User: The target is a septal ring lytic transglycosylase RlpA family protein from Legionella: MYAMTAAHPTLPFATRVRVKNLNNGRTILVRITDRGPFLSNRIIDLSFAAAKKLGIKGIAPVEIEVV

The starting antibody Fv, numbered sequentially along each chain: VH: QVQLQQSGSELVRPGASVKLSCKASGYTFIGSKIHWVKQRPGQGLEWIGTINPYRLYSYYDEKFKNKATLTVDTSSSTAFMQLSSLTSEDSAVYFCTRQIVDDDSYLPFAYWGQGTLVTVSA VL: QAVVTQESALTTSPGETVTLTCRSSTGAVTEANFPNWVQEKPDHFFTGLIGDTTNRVPGVPARFSGSLIGHKAALTITGAQTEDESVYFCALKYDTVSVFGGGTKLTVL

Here is the predicted structure of the unmutated complex.
């Protein structure tokens, strides 16, 4: 299995987060390994692998839940 | 198979700049970060910084923030590090490394290039 | 800046179990430091061994394992072999930067 990672501005590193793409209903688990994004219109920045698996090109509306 | 092929050794004068290259093969280049590491003779390893070829951002250790500049050329699957204002303290072997990421793993230093020797001499 | 400390040298024998440790000057090492272990063989030949505390890089022999022991990261070699004679570096992540330890020279006699 291949790791899914993401950046978050404040969550502790190694925190596991469930991310749901509200456009297509797909979900993925990620681990926080980096800081950012520092833009008001983004809540999480997915790795290439995570964005691809979640069906995201560019920016998409997502819901996140710490698990 | 994953390979990181680094450019050949450099002999340069103090005050000059040098641009080192790291050509990647065997994986999707934008899918993994590249890290750069310095090793001086008889010394340990110093992490310089990382570049994300997907998002095109970099992070640096504060010590190297005004010394190193990390860039990529995604069309050639090549990462670069430019070192500026060279001094004898910059004489070292420089490595690029490739990060692996999977569902439950974060492996920042999984695969290594062969290193590039930089010698700064008057 | 955080300092990462490793044993400077350790000696073991073929077939024995040896554990290398990795300590942080800032406190206990946790999984949020993403402990990483790399091996340097002669002529600056580096390979990754363990990352994310416990996970082996593909192709690394099962005798190498990673853990957290006593507030430190640890690399354990169970059944050491003569080819395991190398220098081993750990790295810990602090915010957006990584810091390497000074390396442990492992001798297998």
């Amino acid at each position: 299995m291949y790791a899914m990672t993401a950046a978050h501005p404040t969550l502790p590193f190694a925190t596991r987060v469930r991310v749901k793409n509200l456009n297509n209903g797909r979900t993925i688990l990620v681990r926080i390994t980096d800081r950012g994004p520092f833009l008001s219109n983004r809540i999480i920045d997915l790795s290439f692998a995570a964005a691809k698996k979640l069906g995201i090109k560019g920016i998409a509306p997502v819901e996140i839940e710490v698990v | 198979q994953v390979q990181l092929q680094q450019s050949g050794s450099e002999l340069v004068r103090p005050g000059a700049s040098v641009k080192l290259s790291c050509k990647a093969s065997g994986y999707t280049f934008i899918g993994s970060k590249i890290h750069w590491v310095k090793q001086r003779p008889g010394q340990g390893l110093e992490w310089i910084g990382t570049i994300n070829p997907y998002r095109l951002y970099s992070y640096y250790d504060e010590k190297f923030k005004n010394k190193a500049t990390l860039t990529v050329d995604t069309s050639s699957s090549t990462a670069f590090m430019q070192l500026s204002s060279l001094t004898s303290e910059d004489s070292a072997v420089y490595f690029c490394t490739r990060q692996i990421v999977d569902d439950d793993s974060y492996l920042p230093f999984a695969y290594w290039g062969q290193g590039t020797l930089v010698t700064v001499s008057a | 800046q955080a300092v990462v400390t490793q044993e400077s040298a350790l000696t073991t024998s073929p077939g024995e179990t040896v554990t290398l440790t990795c300590r942080s000057s800032t406190g206990a090492v946790t999984e949020a430091n993403f402990p990483n272990w790399v091996q340097e063989k002669p002529d600056h030949f580096f390979t990754g061994l363990i990352g994310d505390t416990t996970n082996r890089v593909p192709g690394v022999p099962a005798r190498f394992s990673g853990s957290l022991i006593g507030h430190k990261a640890a690399l354990t070699i169970t059944g050491a072999q003569t080819e395991d004679e190398s220098v081993y570096f750990c790295a810990l992540k602090y915010d957006t930067v990584s810091v390497f330890g000074g390396g442990t020279k492992l001798t297998v006699l």

All structures and binding changes here are predicted, not measured.

Do heavy-chain Tyr54 to Val and Arg55 to Met favour or disfavour binding?

Advisor: They are predicted to disfavour it. In the parent, these CDR-H2 residues cover the target's Asp45 to Phe48: Tyr54 rests on Ser47 and Phe48, while Arg55 salt-bridges Asp45 and hydrogen-bonds to the Leu46 backbone. The mutant cannot be placed reliably, so its contacts are unknown. The parent stays.

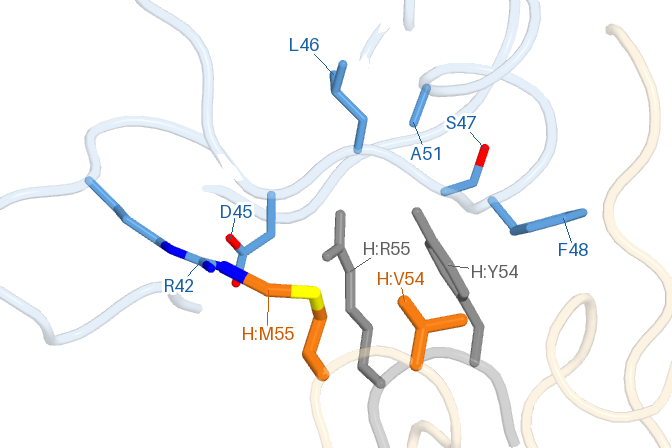
Heavy-chain Tyr54 to Val and Arg55 to Met by target Arg42 and Asp45 to Phe48, with old side chains gray, new ones orange and target residues blue. Here and below, any dashes link polar atoms that lie close in one sampled model; the text counts only contacts that most of the models share.

User: Do heavy-chain Arg55 to Tyr and Ser105 to Pro strengthen the hold on the target?

Advisor: Yes, predicted binding strengthens. Tyr55 gives up the salt bridge but lies against target Asp45 and Leu46, keeps the backbone hydrogen bond, and removes a positive charge near target Arg42, which may relieve repulsion. In CDR-H3, position 105 shifts from grazing target Ala3 to grazing Tyr2, and heavy-chain Asp103 gains a hydrogen bond to target Thr5. Both mutations carry forward.

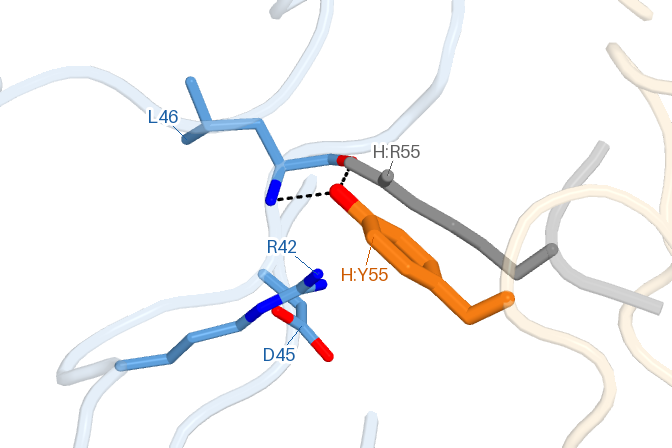
Heavy-chain Arg55 to Tyr by target Arg42, Asp45 and Leu46.

User: Are heavy-chain Asp103 to Pro and Tyr106 to Phe likely to make the binder stickier?

Advisor: Yes, likely stickier in the model. Position 103 trades hydrogen bonds with target Thr5 and Ser47 for a backbone one to Tyr2, while heavy-chain Asp102 now engages target Met4 and Thr5. Phe106 keeps the contact with target Thr33 but leaves Thr5. Proline may shape CDR-H3 to present Asp102, though neither mutation is tested alone. This becomes the parent.

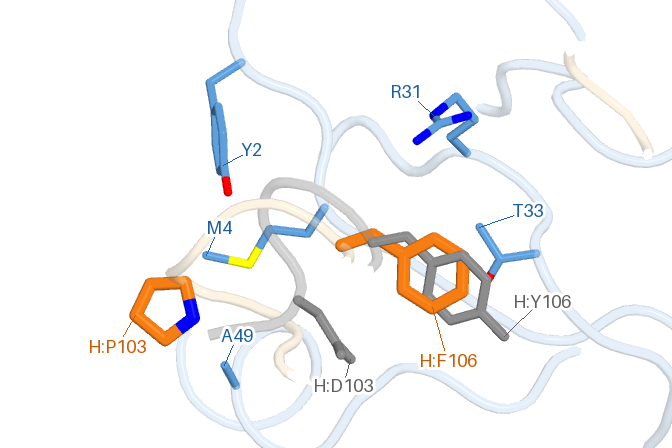
Heavy-chain Asp103 to Pro and Tyr106 to Phe by target Tyr2, Met4 and Thr33, with the old binder overlaid on the new pose.

User: What's the binding outcome of heavy-chain Leu56 to Ile with light-chain Ala32 to Ser?

Advisor: A predicted reduction. Ser32 in CDR-L1 keeps alanine's contact with target Phe13 and adds a hydrogen bond to its backbone. Neither residue at heavy-chain 56 steadily touches the target. The contacts don't explain the drop, and the parent is kept.

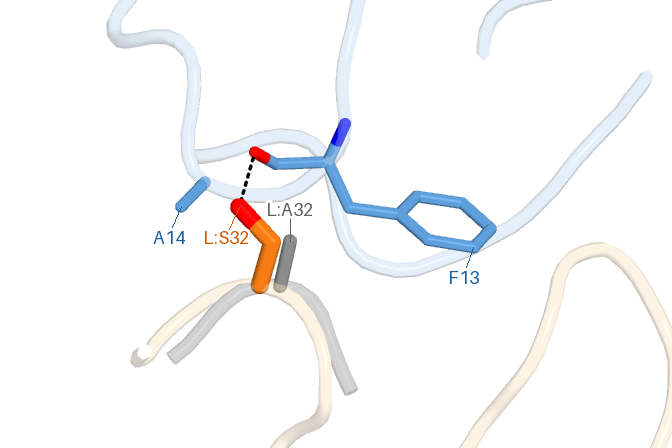
Light-chain Ala32 to Ser by target Phe13 and Ala14.

User: Are heavy-chain Asp102 to Phe and Pro103 to Tyr an upgrade over the parent?

Advisor: No, they're a large predicted downgrade. The parent's Asp102 hydrogen-bonds to target Thr5 and Ser47, and Pro103 makes a backbone hydrogen bond to Tyr2. No dependable complex emerges for the mutant. Phenylalanine cannot replace aspartate's side-chain hydrogen bonds, and two bulky rings may crowd the loop.

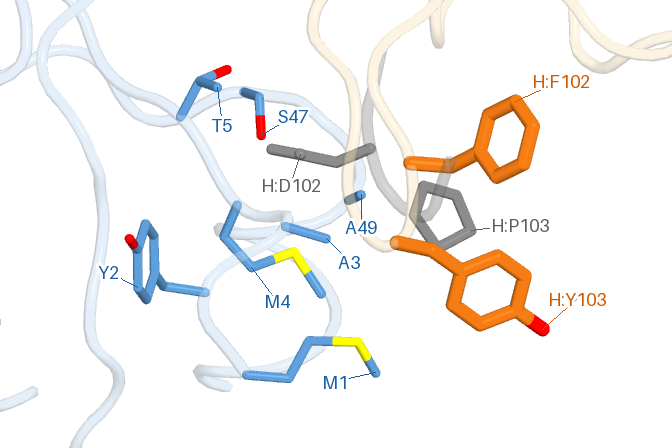
Heavy-chain Asp102 to Phe and Pro103 to Tyr by target Tyr2, Met4, Thr5 and Ser47.

User: Comment on whether heavy-chain Ile100 to Ser with light-chain Ala32 to Ser favours binding.

Advisor: The pair strongly favours predicted binding. Ser32 again adds its hydrogen bond to the target's Phe13 backbone. Position 100 has no steady target contact before or after, yet heavy-chain Tyr54, Pro105 and Phe106 gain contacts with target Ser47, Tyr2 and Thr5, respectively. Ser100 may let CDR-H3 settle differently. Since Ser32 also appeared in a losing mutant, its hydrogen bond is no guarantee. Both join the parent.

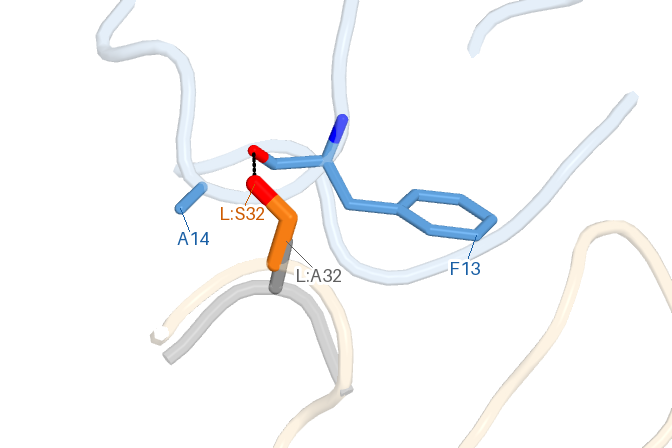
Light-chain Ala32 to Ser by target Phe13 and Ala14.

User: Do heavy-chain Tyr54 to Asn and Tyr57 to Lys tighten the binder's grip?

Advisor: No, predicted binding gets weaker. Asn54 only skims the target's Ser47 and Phe48, where tyrosine sat firmly. Lys57 loses the hydrogen bond to target Asp34 and merely brushes Phe38. These CDR-H2 sites seem to suit tyrosine's broad ring and reach.

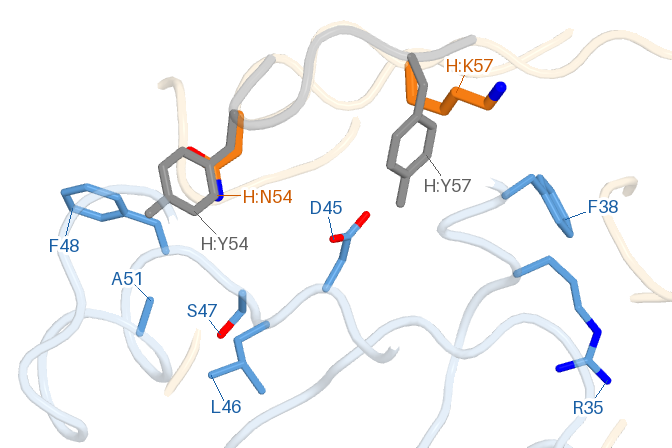
Heavy-chain Tyr54 to Asn and Tyr57 to Lys by target Phe38, Ser47 and Phe48.

User: Would heavy-chain Tyr55 to Leu and Tyr59 to Val make it stickier?

Advisor: No, it is expected to be less sticky. Leu55 still meets target Asp45 but loses Leu46, including the backbone hydrogen bond. Val59 loses tyrosine's hydrogen bond to the target's Arg35 backbone and its contact with Phe38. Both replacements are shorter and lack a hydroxyl, which probably matters here.

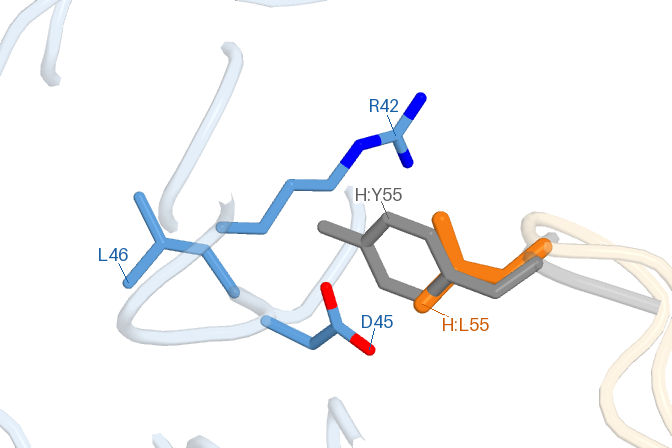
Heavy-chain Tyr55 to Leu by target Arg42, Asp45 and Leu46.

User: What comes of heavy-chain Tyr55 to Arg and Pro105 to Ser?

Advisor: A large reduction in predicted binding. These restore the starting residues, but Arg55 sits near target Arg42 without regaining its Asp45 salt bridge, and tyrosine's contacts are gone. Ser105 leaves target Tyr2 and only grazes Ala3, while heavy-chain Asp102 loses its hydrogen bond to the target's Thr5 backbone. Charge repulsion and a looser loop may both contribute.

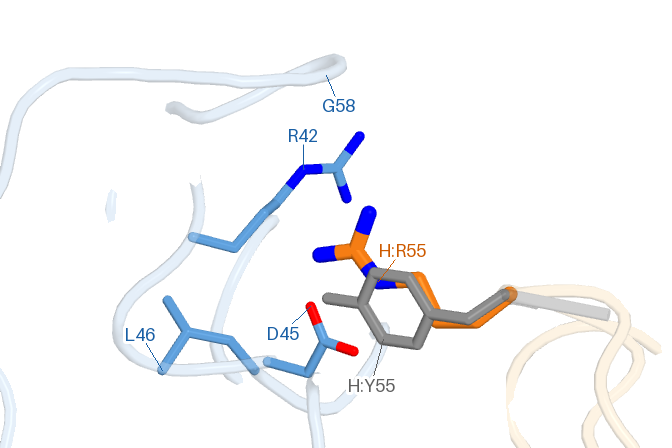
Heavy-chain Tyr55 to Arg by target Arg42, Asp45 and Leu46.

User: Is heavy-chain Tyr55 to Leu with light-chain Phe34 to Thr an upgrade?

Advisor: No, it's a steep downgrade in the predictions. The mutations remove the ring on target Asp45 and Leu46, and the CDR-L1 ring spanning target Phe13, Ala14 and Thr33. The mutant's pose is too uncertain to read. The earlier Leu55 mutant fared less badly, hinting that Phe34 matters, though the accompanying mutations differ.

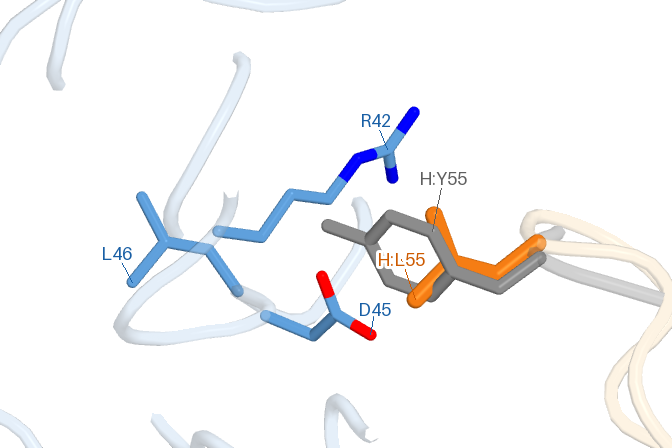
Heavy-chain Tyr55 to Leu by target Arg42, Asp45 and Leu46.

User: Do heavy-chain Phe106 to Trp and light-chain Lys93 to Gly favour or disfavour binding?

Advisor: They heavily disfavour it in the model. Trp106 touches target Thr5 and Thr33, as phenylalanine did. Gly93 in CDR-L3 gives up lysine's salt bridge to target Asp34 and its contact with Phe13, and heavy-chain Tyr57 also lets go of Asp34. Losing these partners for the target's negative charge is the likelier cause.

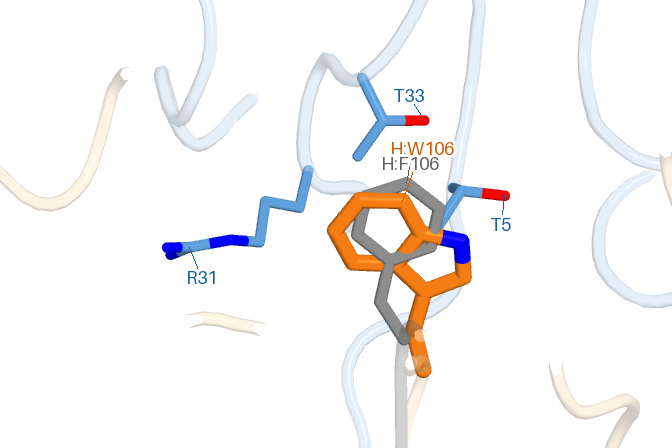
Heavy-chain Phe106 to Trp by target Thr5, Arg31 and Thr33.

User: Do heavy-chain Tyr54 to Glu and light-chain Ser32 to Ile strengthen binding?

Advisor: No, predicted binding gets much weaker. Glu54 touches target Phe48 and hydrogen-bonds to its backbone, but loses Ser47. Ile32 stays against target Phe13 without serine's hydrogen bond. A charged group may be a poor substitute for a ring beside Phe48, though either mutation could be responsible.

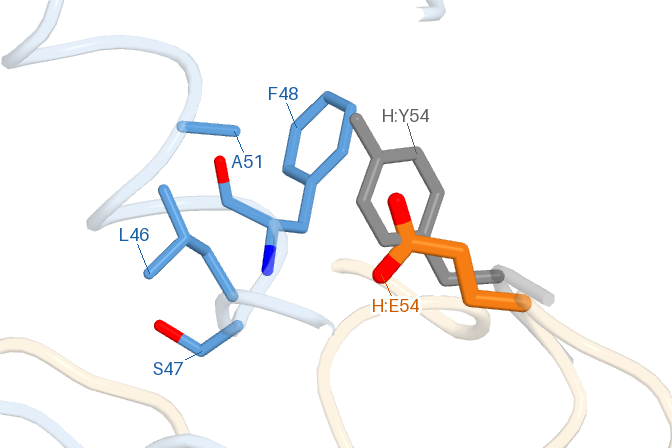
Heavy-chain Tyr54 to Glu by target Ser47 and Phe48.

User: Are heavy-chain Asp102 to Lys and light-chain Asp95 to Glu likely to make it stickier?

Advisor: No, likely far less sticky, by prediction. Lys102 loses aspartate's hold on target Met4, Thr5 and Ser47, and other CDR-H3 contacts slip too. Glu95 preserves the salt bridge to target Arg35. That points to position 102, where a short hydrogen-bond acceptor seems to suit the target's hydroxyls and backbone.

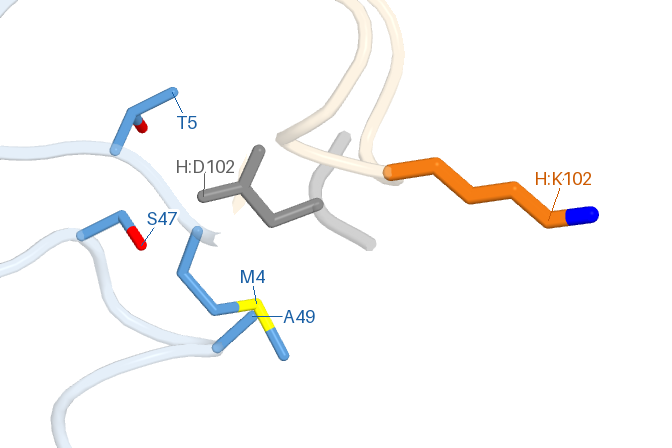
Heavy-chain Asp102 to Lys by target Met4, Thr5 and Ser47.

User: What's the binding outcome of light-chain Ser32 to Asn and Phe34 to Gln?

Advisor: A modelled reduction. Asn32 keeps serine's interactions with target Phe13. Gln34 hydrogen-bonds to the target's Thr33 backbone but loses the ring's packing against Phe13, Ala14 and Thr33, which the new bond apparently cannot repay.

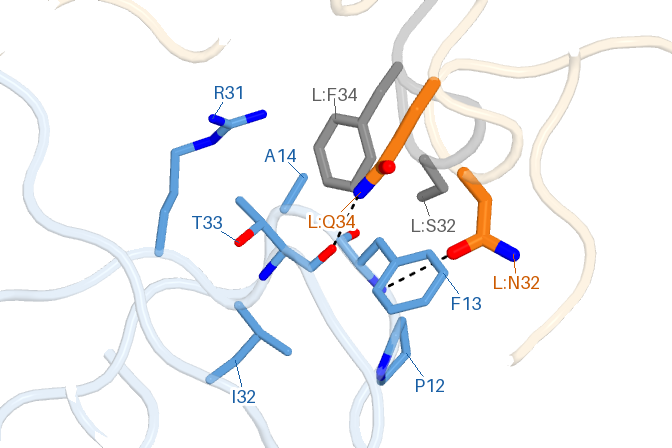
Light-chain Ser32 to Asn and Phe34 to Gln by target Phe13, Ala14 and Thr33.

User: Are heavy-chain Tyr59 to Thr and light-chain Phe34 to Tyr an upgrade over the parent?

Advisor: No, they're a major predicted downgrade. Thr59 loses target Arg35 and Phe38, as valine did. Tyr34 stays against target Phe13 and Thr33 and adds hydrogen bonds to the backbone of Ala14 and Ile32, but heavy-chain Tyr57 loses its bond to target Asp34. The shortened position 59 is a plausible cause, although the added hydroxyl at 34 may also disturb the fit.

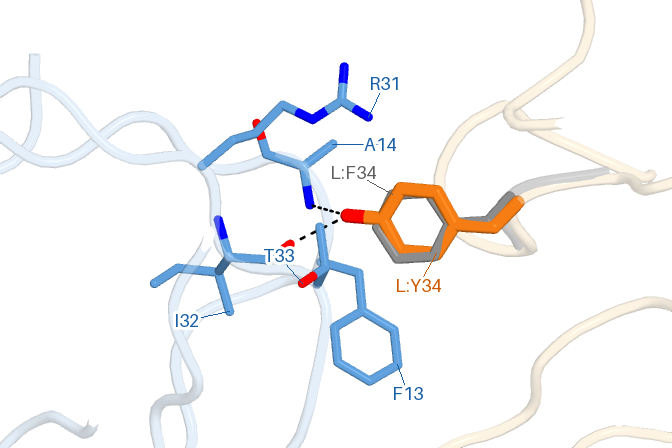
Light-chain Phe34 to Tyr by target Phe13, Ala14, Ile32 and Thr33.

User: Which design is best overall?

Advisor: The one with heavy-chain Arg55 to Tyr, Ile100 to Ser, Asp103 to Pro, Ser105 to Pro and Tyr106 to Phe, plus light-chain Ala32 to Ser. It is predicted to bind far better than the start, with a confidently modelled interface.

Its sequence: VH: QVQLQQSGSELVRPGASVKLSCKASGYTFIGSKIHWVKQRPGQGLEWIGTINPYYLYSYYDEKFKNKATLTVDTSSSTAFMQLSSLTSEDSAVYFCTRQSVDPDPFLPFAYWGQGTLVTVSA VL: QAVVTQESALTTSPGETVTLTCRSSTGAVTESNFPNWVQEKPDHFFTGLIGDTTNRVPGVPARFSGSLIGHKAALTITGAQTEDESVYFCALKYDTVSVFGGGTKLTVL

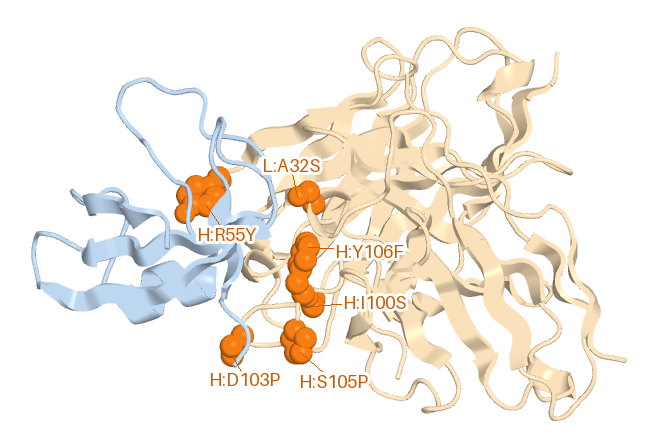
The final complex, with the target pale blue, the binder pale orange and side chains that differ from the start as orange spheres.

User: What does this target want from a binder?

Advisor: The predictions favour heavy-chain tyrosines: 54 and 55 covering target Asp45 to Phe48, and 57 and 59 hydrogen-bonding to target Asp34 and the Arg35 backbone. In CDR-H3, they favour Asp102 facing target Thr5 and Ser47, with Ser100, prolines at 103 and 105, and Phe106 against target Thr33.

Around target Phe13, they favour light-chain Phe34 and a small hydrogen-bonding residue at 32. Target Asp34, Arg31 and Arg35 are met by opposite charges: heavy-chain Lys33 and light-chain Lys93, Asp52 and Asp95.

They disfavour replacing the contacting rings with smaller or charged side chains, putting a positive charge near target Arg42, and giving up heavy-chain Asp102 or light-chain Lys93. Every mutation came in a pair, so these individual preferences remain inferences.